Side-chain recognition between a minibinder and Rex

The target is the redox-sensing transcriptional repressor Rex.

Target sequence: MAPKAVVGRVSLYLRQLETFQRQGQTTISSSQLGAALAIHNAQVRKDLAFFGQFGYPGIGYRIEELIPALRRILGIDRDLPLALVGLGNLGRALLRYRGFRSRGFHIVALFDNDPQKVGRTHDGLVVEPIETMAKIVAARSVTLAVLSVPAEVAQRVADQMVACGILGIMNFAPIPLSVPPSVSVVAIDLSIQLEHLAYKVQNTQGGISYVG

Starting binder sequence: DSPEVRELKREYGEQLRDIDGAIEEVRNAKNLSVALLLFTQYFKEKVQREAREVIAEAEAAEAQ

In silico complex, binder last:
């Protein structure tokens, strides 16, 4: 529906608006938003106007109204149910990660094939055997899942998830997955690591030492 | 500490121990995944920052 470039810029607008809000600002202009992102104010206005009327004459944009609107446009304002498949160390840490809930994702089902893990409770959810996945994901309207299992079983478990009607997989297993074209996989991206490196540089105030 | 602050510290402590375990598992894996190692280290630092911010907010709120 919306052009890919427009969706990408809207994501940047949302992040910057959240920063302005944390700084205590209540309104911003397209010029202020554009300046912060090195985007022309005309482009900011064009992008936002594509989705609706958000500005107020003489005021600009009200941050507390614009943030929820942009979240809705990006599809992250809704309570989207997730399944978590794999309750090893990383899976348990991902289960507690507040970033999912803050982005509108709610883990509603836990699965593992290890008999020692099945039946345990984490944060009010019982770990279910993978064999019950088809019934549970259907009953709870789940089509998105996080995969956090060892490499040796990752493709087999992903195949089971697809057979159960999962349409989107966030893959934390250390191998790529082969899935039908109707299924989307998001995997670990090295660009995230570059952002992490840049963050470290900022926190050490430019004191990075490279050993060549 | 208030009960809320104690619970937050306990929850983040458990999460960070799980992340430490995940980092160790990745390092000891038969086939090291550099991408996963860097992600789990990044994830640890992200959760540590979040823990400091969330706990500080809870402490400030109980001081009022």
């Amino acid at each position: 529906m919306a052009p890919k470039a427009v969706v990408g810029r809207v994501s940047l607008y949302l992040r910057q608006l959240e920063t302005f809000q944390r700084q205590g600002q209540t309104t911003i202009s397209s010029s202020q938003l554009g300046a912060a992102l090195a985007i022309h104010n005309a482009q900011v206005r064009k992008d936002l106007a594509f989705f609706g009327q958000f500005g107020y004459p003489g005021i600009g944009y009200r941050i507390e109204e614009l943030i929820p609107a942009l979240r809705r446009i990006l599809g992250i304002d809704r309570d989207l149910p997730l399944a978590l498949v794999g309750l090893g160390n990383l899976g348990r840490a991902l289960l507690r990660y507040r970033g999912f809930r803050s982005r509108g994702f709610h883990i509603v089902a836990l699965f593992d094939n290890d008999p020692q893990k099945v039946g345990r409770t984490h944060d009010g959810l019982v770990v279910e055997p993978i064999e019950t996945m088809a019934k549970i994901v259907a009953a709870r309207s789940v089509t998105l899942a996080v995969l956090s299992v060892p490499a040796e079983v990752a493709q087999r478990v992903a195949d089971q998830m697809v057979a159960c009607g999962i349409l989107g997989i966030m893959n934390f297993a250390p191998i790529p997955l082969s899935v039908p074209p109707s299924v989307s996989v998001v995997a670990i991206d090295l660009s995230i690591q570059l952002e992490h490196l840049a963050y470290k540089v900022q926190n050490t105030q430019g004191g990075i030492s490279y050993v060549g | 500490d208030s009960p809320e602050v104690r619970e937050l510290k306990r929850e983040y402590g458990e999460q960070l121990r799980d992340i430490d375990g995940a980092i160790e598992e990745v390092r000891n894996a038969k086939n090291l995944s550099v991408a996963l190692l860097l992600f789990t280290q990044y994830f640890k630092e992200k959760v540590q920052r979040e823990a400091r911010e969330v706990i500080a907010e809870a402490e400030a709120a109980e001081a009022q």

Every structure described here, and every gain, loss or absence of change in binding, is computed rather than measured.

The first mutant has aspartate in place of the binder's Glu25 and serine in place of Ala35. The prediction is that it enhances binding. On the first helix, Asp25 keeps the hydrogen bond to the target's Asn89 but gives up the longer glutamate's packing. On the second, Ser35 only grazes the target's Ile188 and Leu190, as alanine does. These contacts do not explain the gain. The mutant becomes the parent, the design on which further substitutions are made.

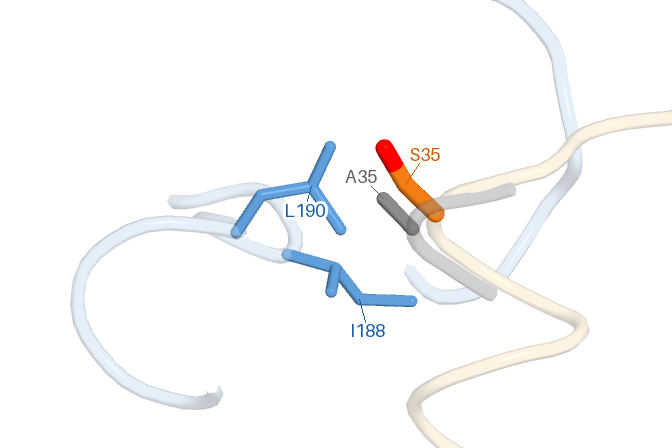
Serine in place of Ala35 near the target's Ile188 and Leu190, with the old side chain gray, the new one orange and target residues blue. Dashes in these pictures mark polar contacts in a single prediction; only those that persist from model to model count as bonds in the text.

What arginine in place of Gly21, leucine in place of Phe43 and aspartate in place of Glu50 do to predicted binding is reduce it. Phe43, on the second helix, lies against the target's Leu90, Ala93, Leu94 and Tyr97, whereas the smaller leucine retains only the tyrosine. Arg21 meets the target's Asn89 but brings positive charge near its Arg92, and Asp50 loses the salt bridge to its Arg98. The costs cannot be separated, and the parent stays.

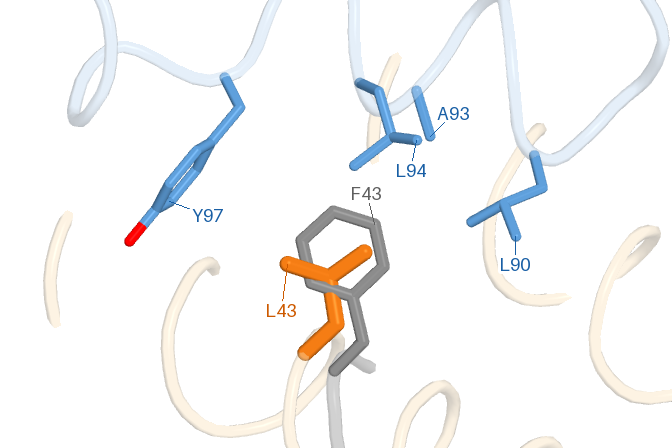
Leucine in place of Phe43, with the target's Leu90, Ala93, Leu94 and Tyr97.

When glutamate is introduced in place of Gln15, with glutamine in place of Asn31 and threonine in place of Arg49, the modelled complex is much weaker. Positions 31 and 49 make no lasting contact before or after. Glu15, on the first helix, still rests on the target's Ala93 and Arg96 but loses the hydrogen bond to the Ala93 backbone. This is a plausible cause, since an amide can donate to a backbone carbonyl and a carboxylate cannot.

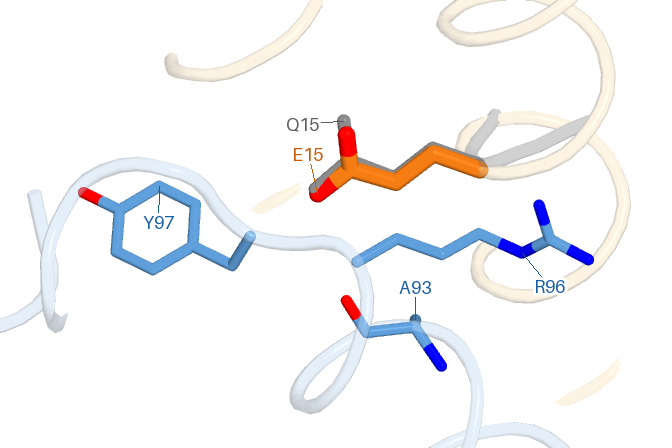
Glutamate in place of Gln15 by the target's Ala93, Arg96 and Tyr97, with the parent laid onto the new pose.

In silico, affinity declines sharply with leucine in place of Asn31 and tryptophan in place of Glu50. In the parent, the loop residue Asn31 has no stable partner, while Glu50 pairs with the target's Arg98. The mutant cannot be placed reliably, so whether the bulky indole or the hydrophobic loop residue is responsible remains open.

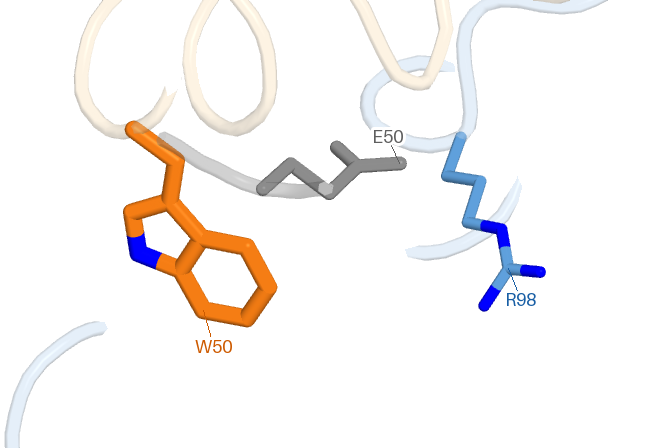
Tryptophan in place of Glu50 near the target's Arg98, with the mutant laid onto the parent's pose.

Introducing glutamate in place of Asp18 and arginine in place of Glu45 keeps predicted affinity about level. Asp18, on the first helix, forms a salt bridge with the target's Arg92, and the longer glutamate reaches its Arg96 as well. Arg45, on the second helix, gives up the salt bridge to the target's Lys200. A gain may offset a loss, or neither may matter much. The parent is retained.

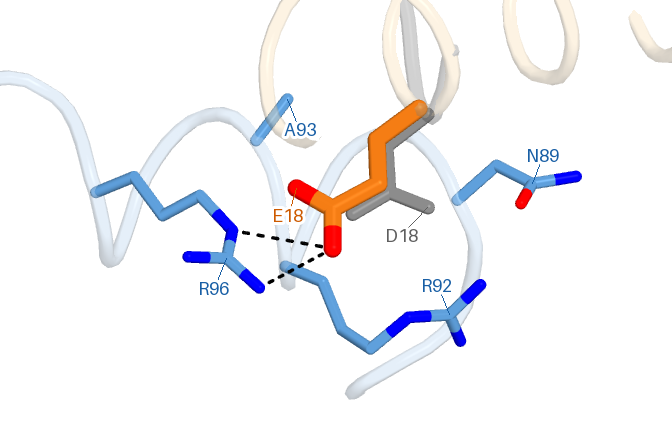
Glutamate in place of Asp18, with the target's Asn89, Arg92, Ala93 and Arg96.

The next mutant has glycine in place of Gln15, serine in place of Asp18 and threonine in place of Val54. It is predicted to reduce binding greatly. Gly15 loses the hydrogen bond to the target's Ala93, and Ser18 loses the salt bridge to its Arg92, while position 54 stays at the fringe of its Arg98. The binder's Phe43 and Glu50 also shed contacts. Stripping neighboring side chains from the first helix probably loosens the wider interface, and glycine may destabilize the helix itself.

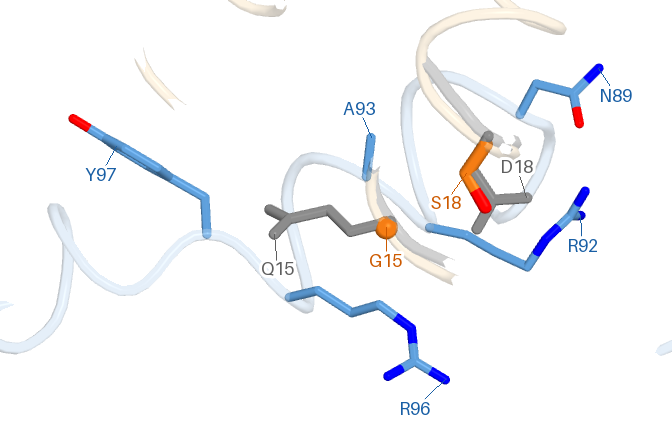
Serine in place of Asp18 and glycine in place of Gln15, with the target's Arg92, Ala93 and Arg96.

What phenylalanine in place of Glu45 and glutamate in place of Lys46 do to computed binding is essentially nothing. The pose shifts, and neither new residue finds a lasting partner. The contacts they forfeit, Glu45 with the target's Lys200 and Lys46 with its Tyr97, therefore appear dispensable. The parent is unchanged.

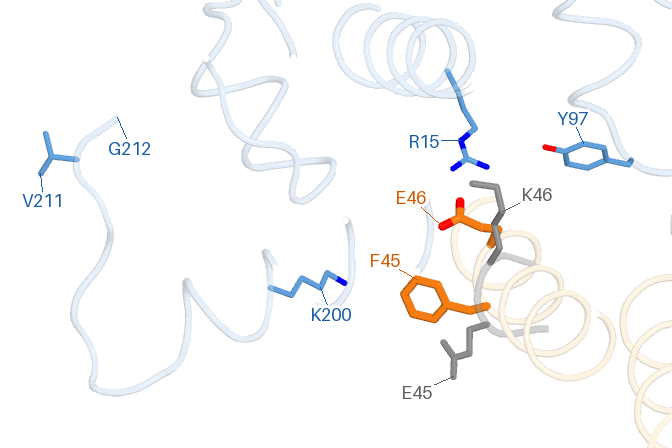
Glutamate in place of Lys46 and phenylalanine in place of Glu45, with the target's Tyr97 and Lys200.

When phenylalanine is introduced in place of Gln15, with serine in place of Glu45 and arginine in place of Glu50, the predicted complex is far weaker. No dependable pose emerges. Since Glu45 has proved replaceable, suspicion falls on the other positions: Phe15 cannot hydrogen-bond to the target's Ala93, and Arg50 would face a like charge in its Arg98.

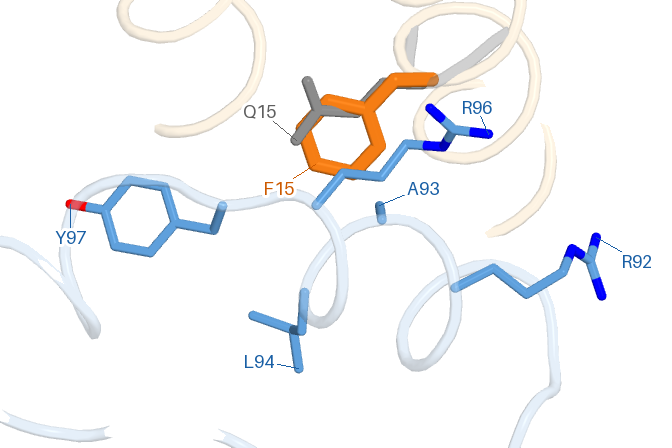
Phenylalanine in place of Gln15 by the target's Ala93, Arg96 and Tyr97, with the mutant laid onto the parent's pose.

In silico, affinity improves with phenylalanine in place of Tyr12, isoleucine in place of Lys46 and aspartate in place of Glu50. Tyr12, on the first helix, hydrogen-bonds to the target's Arg98, whereas Phe12 lies against it, an arrangement that suits an aromatic ring and a flat cation. Ile46 and Asp50 merely brush the target's Tyr97, and the salt bridge from position 50 disappears, so that bridge is evidently not essential. No single substitution can be credited, and all three pass into the new parent.

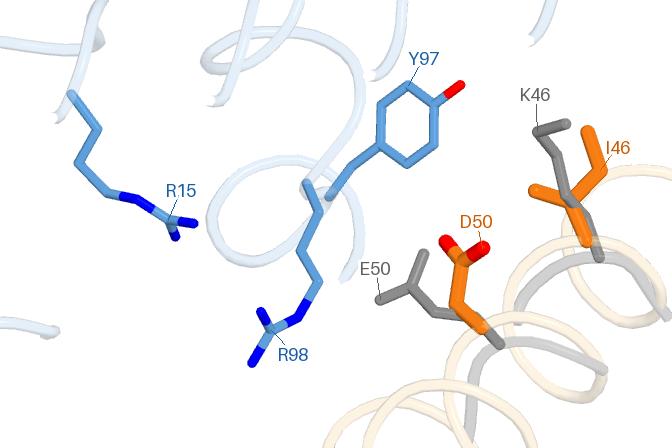
Aspartate in place of Glu50 and isoleucine in place of Lys46, with the target's Tyr97 and Arg98.

Introducing glutamate in place of Tyr42 and valine in place of Ala58 lowers predicted affinity steeply. Tyr42, on the second helix, rests against the target's His196, while Glu42 holds on to nothing. Position 58 has no regular target contact in either form. Loss of the ring is the likelier cause, although valine also suits a helix less well than alanine.

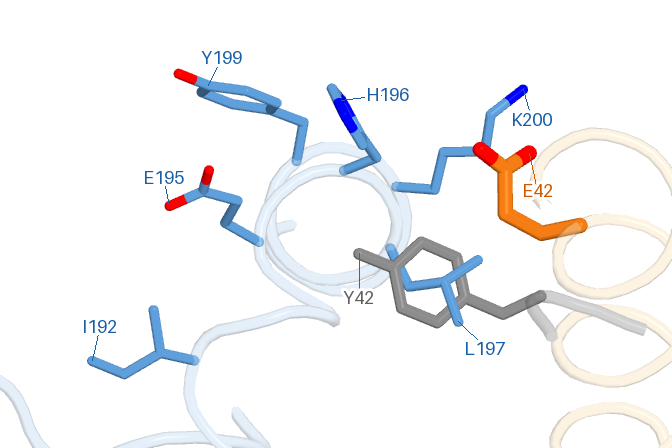
Glutamate in place of Tyr42, with the target's His196 and neighbors including Tyr199 and Lys200.

Another mutant carries tyrosine in place of Glu14, glutamate in place of Gln15 and tyrosine in place of Arg49. The prediction is a large reduction in binding. Its pose is too uncertain to read, but it removes both the acid that pairs with the target's Arg96 and the amide that bonds to its Ala93. Losing these adjacent first-helix anchors probably matters more than the change at position 49, which has no steady partner in the parent.

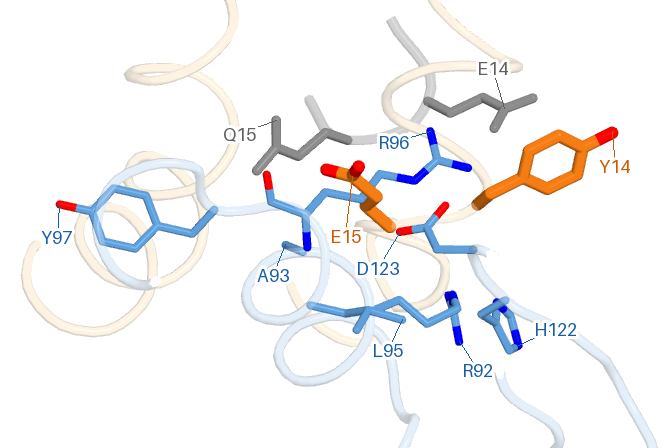
Glutamate in place of Gln15 and tyrosine in place of Glu14 by the target's Ala93 and Arg96, with the mutant laid onto the parent's pose.

What valine in place of Tyr42 and leucine in place of Phe43 do to modelled binding is reduce it severely. Val42 leaves the target's His196 and only skims its Gln193. Leu43 again keeps the target's Tyr97 but loses Leu90, Ala93 and Leu94. Both replacements are hydrophobic, which suggests that this surface needs the reach and breadth of the rings as well.

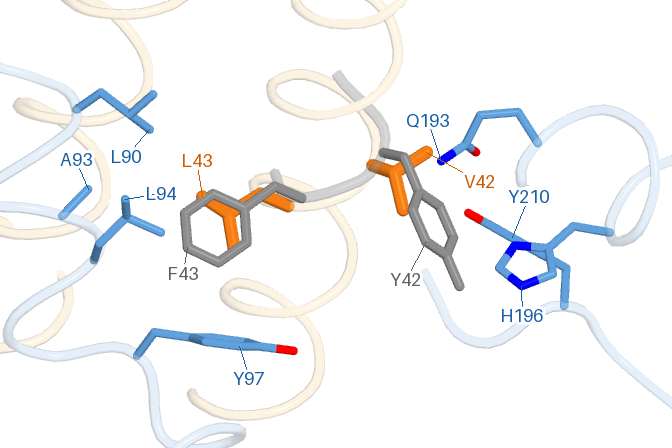
Leucine in place of Phe43 and valine in place of Tyr42, with the target's Leu90, Leu94, Tyr97 and His196.

When aspartate is introduced in place of Gln15, with tryptophan in place of Asp18 and glutamine in place of Leu38, the computed complex is much weaker. The binder adopts a different pose. Asp15 moves to the target's Leu194 and Trp18 to its Ala187, Ile188 and Asp189. Gln38, at a position formerly just touching the target's Gln193, hydrogen-bonds to its Ser11 and Arg15. The new contacts apparently cannot replace the grip around the target's Arg92 and Ala93.

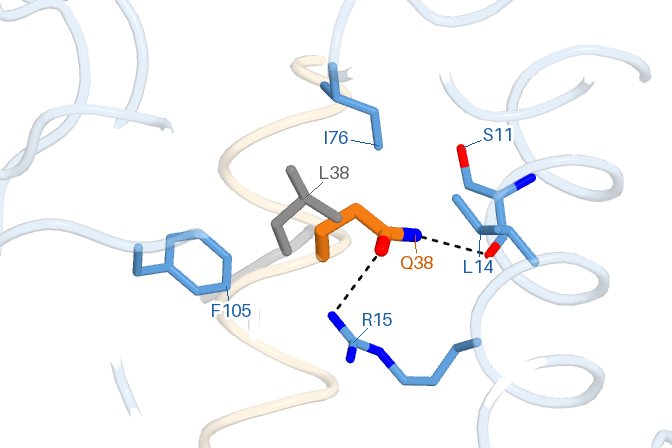
Glutamine in place of Leu38 by the target's Ser11, Arg15 and Ile76, with the parent laid onto the new pose.

In silico, affinity falls far below the parent's with tryptophan in place of Gln15 and histidine in place of Gly21. Here too the binder docks differently. Trp15 sits on the target's Ile188, having left Ala93 and Arg96, and His21 lacks even glycine's faint contact with the target's Asn89. The indole is probably a poor fit for the glutamine's site, though histidine may contribute.

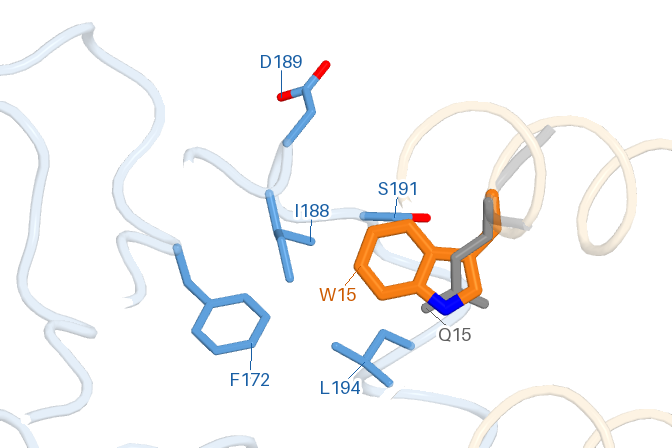
Tryptophan in place of Gln15 by the target's Phe172, Ile188 and Leu194, with the parent laid onto the new pose.

Introducing serine in place of Asp18 and alanine in place of Ser35 lowers predicted affinity greatly and leaves no trustworthy pose. Alanine merely restores the starting residue at a position on the margin of the target's Ile188 and Leu190. The stronger suspect is Ser18, which is short and uncharged and cannot form the salt bridge to the target's Arg92.

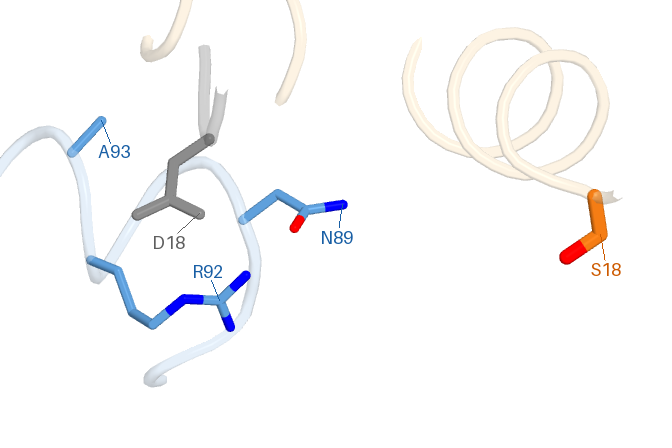
Serine in place of Asp18 by the target's Asn89, Arg92 and Ala93, with the mutant laid onto the parent's pose.

A further mutant has isoleucine in place of Leu8, glutamine in place of Glu14 and methionine in place of Phe43. It is predicted to reduce binding sharply. Ile8 loses a glancing contact with the target's Arg98, and neutral Gln14 loses the salt bridge to its Arg96. Flexible Met43, like leucine, keeps only the target's Tyr97. The binder's Phe12, Gln15 and Val54 lose packing too, suggesting a general loosening that a new contact between its Asn31 and the target's Ile175 does not repair.

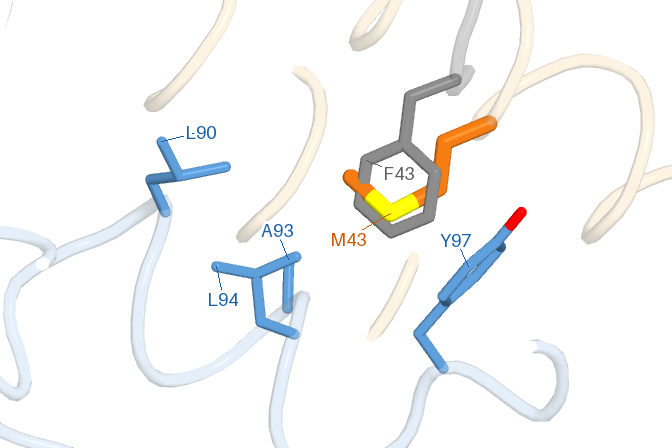
Methionine in place of Phe43, with the target's Leu90, Ala93, Leu94 and Tyr97.

What aspartate in place of Glu11 and tyrosine in place of Phe43 do to expected binding is reduce it greatly. Position 11 keeps its backbone hydrogen bond to the target's Arg96. Tyr43 still meets the target's Ala93 and Tyr97 and bonds to the Ala93 backbone, but loses Leu90 and Leu94. The pose shifts, drawing the binder's Ser35 against target residues 188 to 190 and its Leu36 off Ile188. The hydroxyl seems to keep the ring from seating against the leucines.

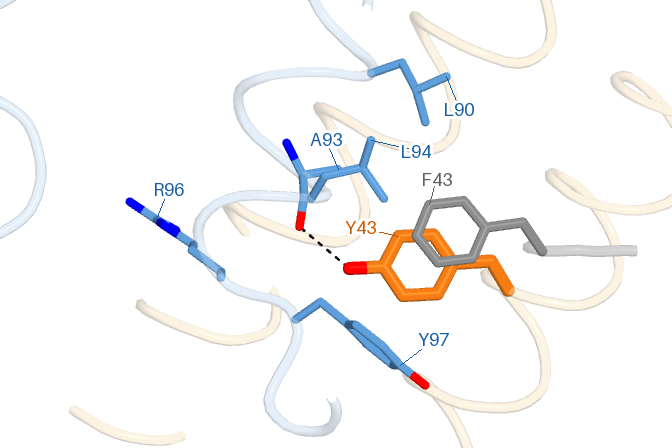
Tyrosine in place of Phe43, with the target's Leu90, Ala93, Leu94 and Tyr97.

The best design overall is the parent carrying Phe12, Asp25, Ser35, Ile46 and Asp50. It is predicted to bind far better than the starting design, with a confidently modelled interface.

Final binder sequence: DSPEVRELKREFGEQLRDIDGAIEDVRNAKNLSVSLLLFTQYFKEIVQRDAREVIAEAEAAEAQ

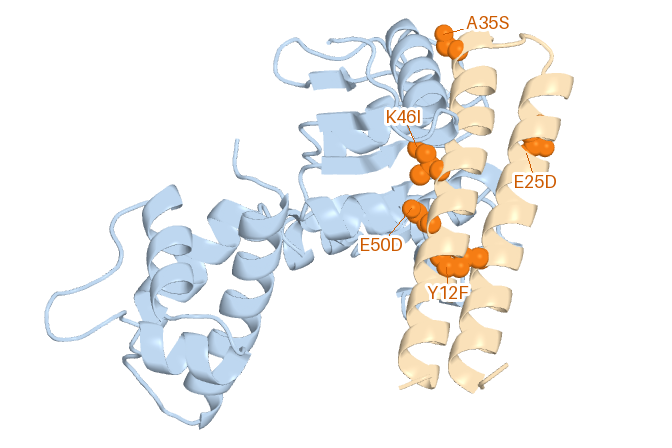
The final complex, with the target pale blue, the binder pale orange and side chains that differ from the start as orange spheres.

The predictions favor a binder that covers the target's Leu90, Ala93, Leu94 and Tyr97 with phenylalanine at position 43 and meets its His196 with tyrosine at 42. On the first helix they favor glutamine at 15 for the target's Ala93 backbone, an acid at 14 for its Arg96, and aspartate or perhaps glutamate at 18 for its Arg92. Phe12 against the target's Arg98 and Asp25 bonded to its Asn89 belong to the favored combinations. The binder's Ile19, Ala22, Leu36 and Phe39 supply nonpolar packing but are never varied, and positions 45 and 46 appear tolerant.

Since substitutions always come in groups, the warnings are inferences too. The predictions disfavor aliphatic or hydroxylated replacements for the binder's Phe43, loss of the ring at 42, an acid, aromatic or glycine at 15, and uncharged residues at 14 and 18. Arginine or tryptophan at 50 and added bulk at 21 also occur only in mutants predicted to bind more weakly.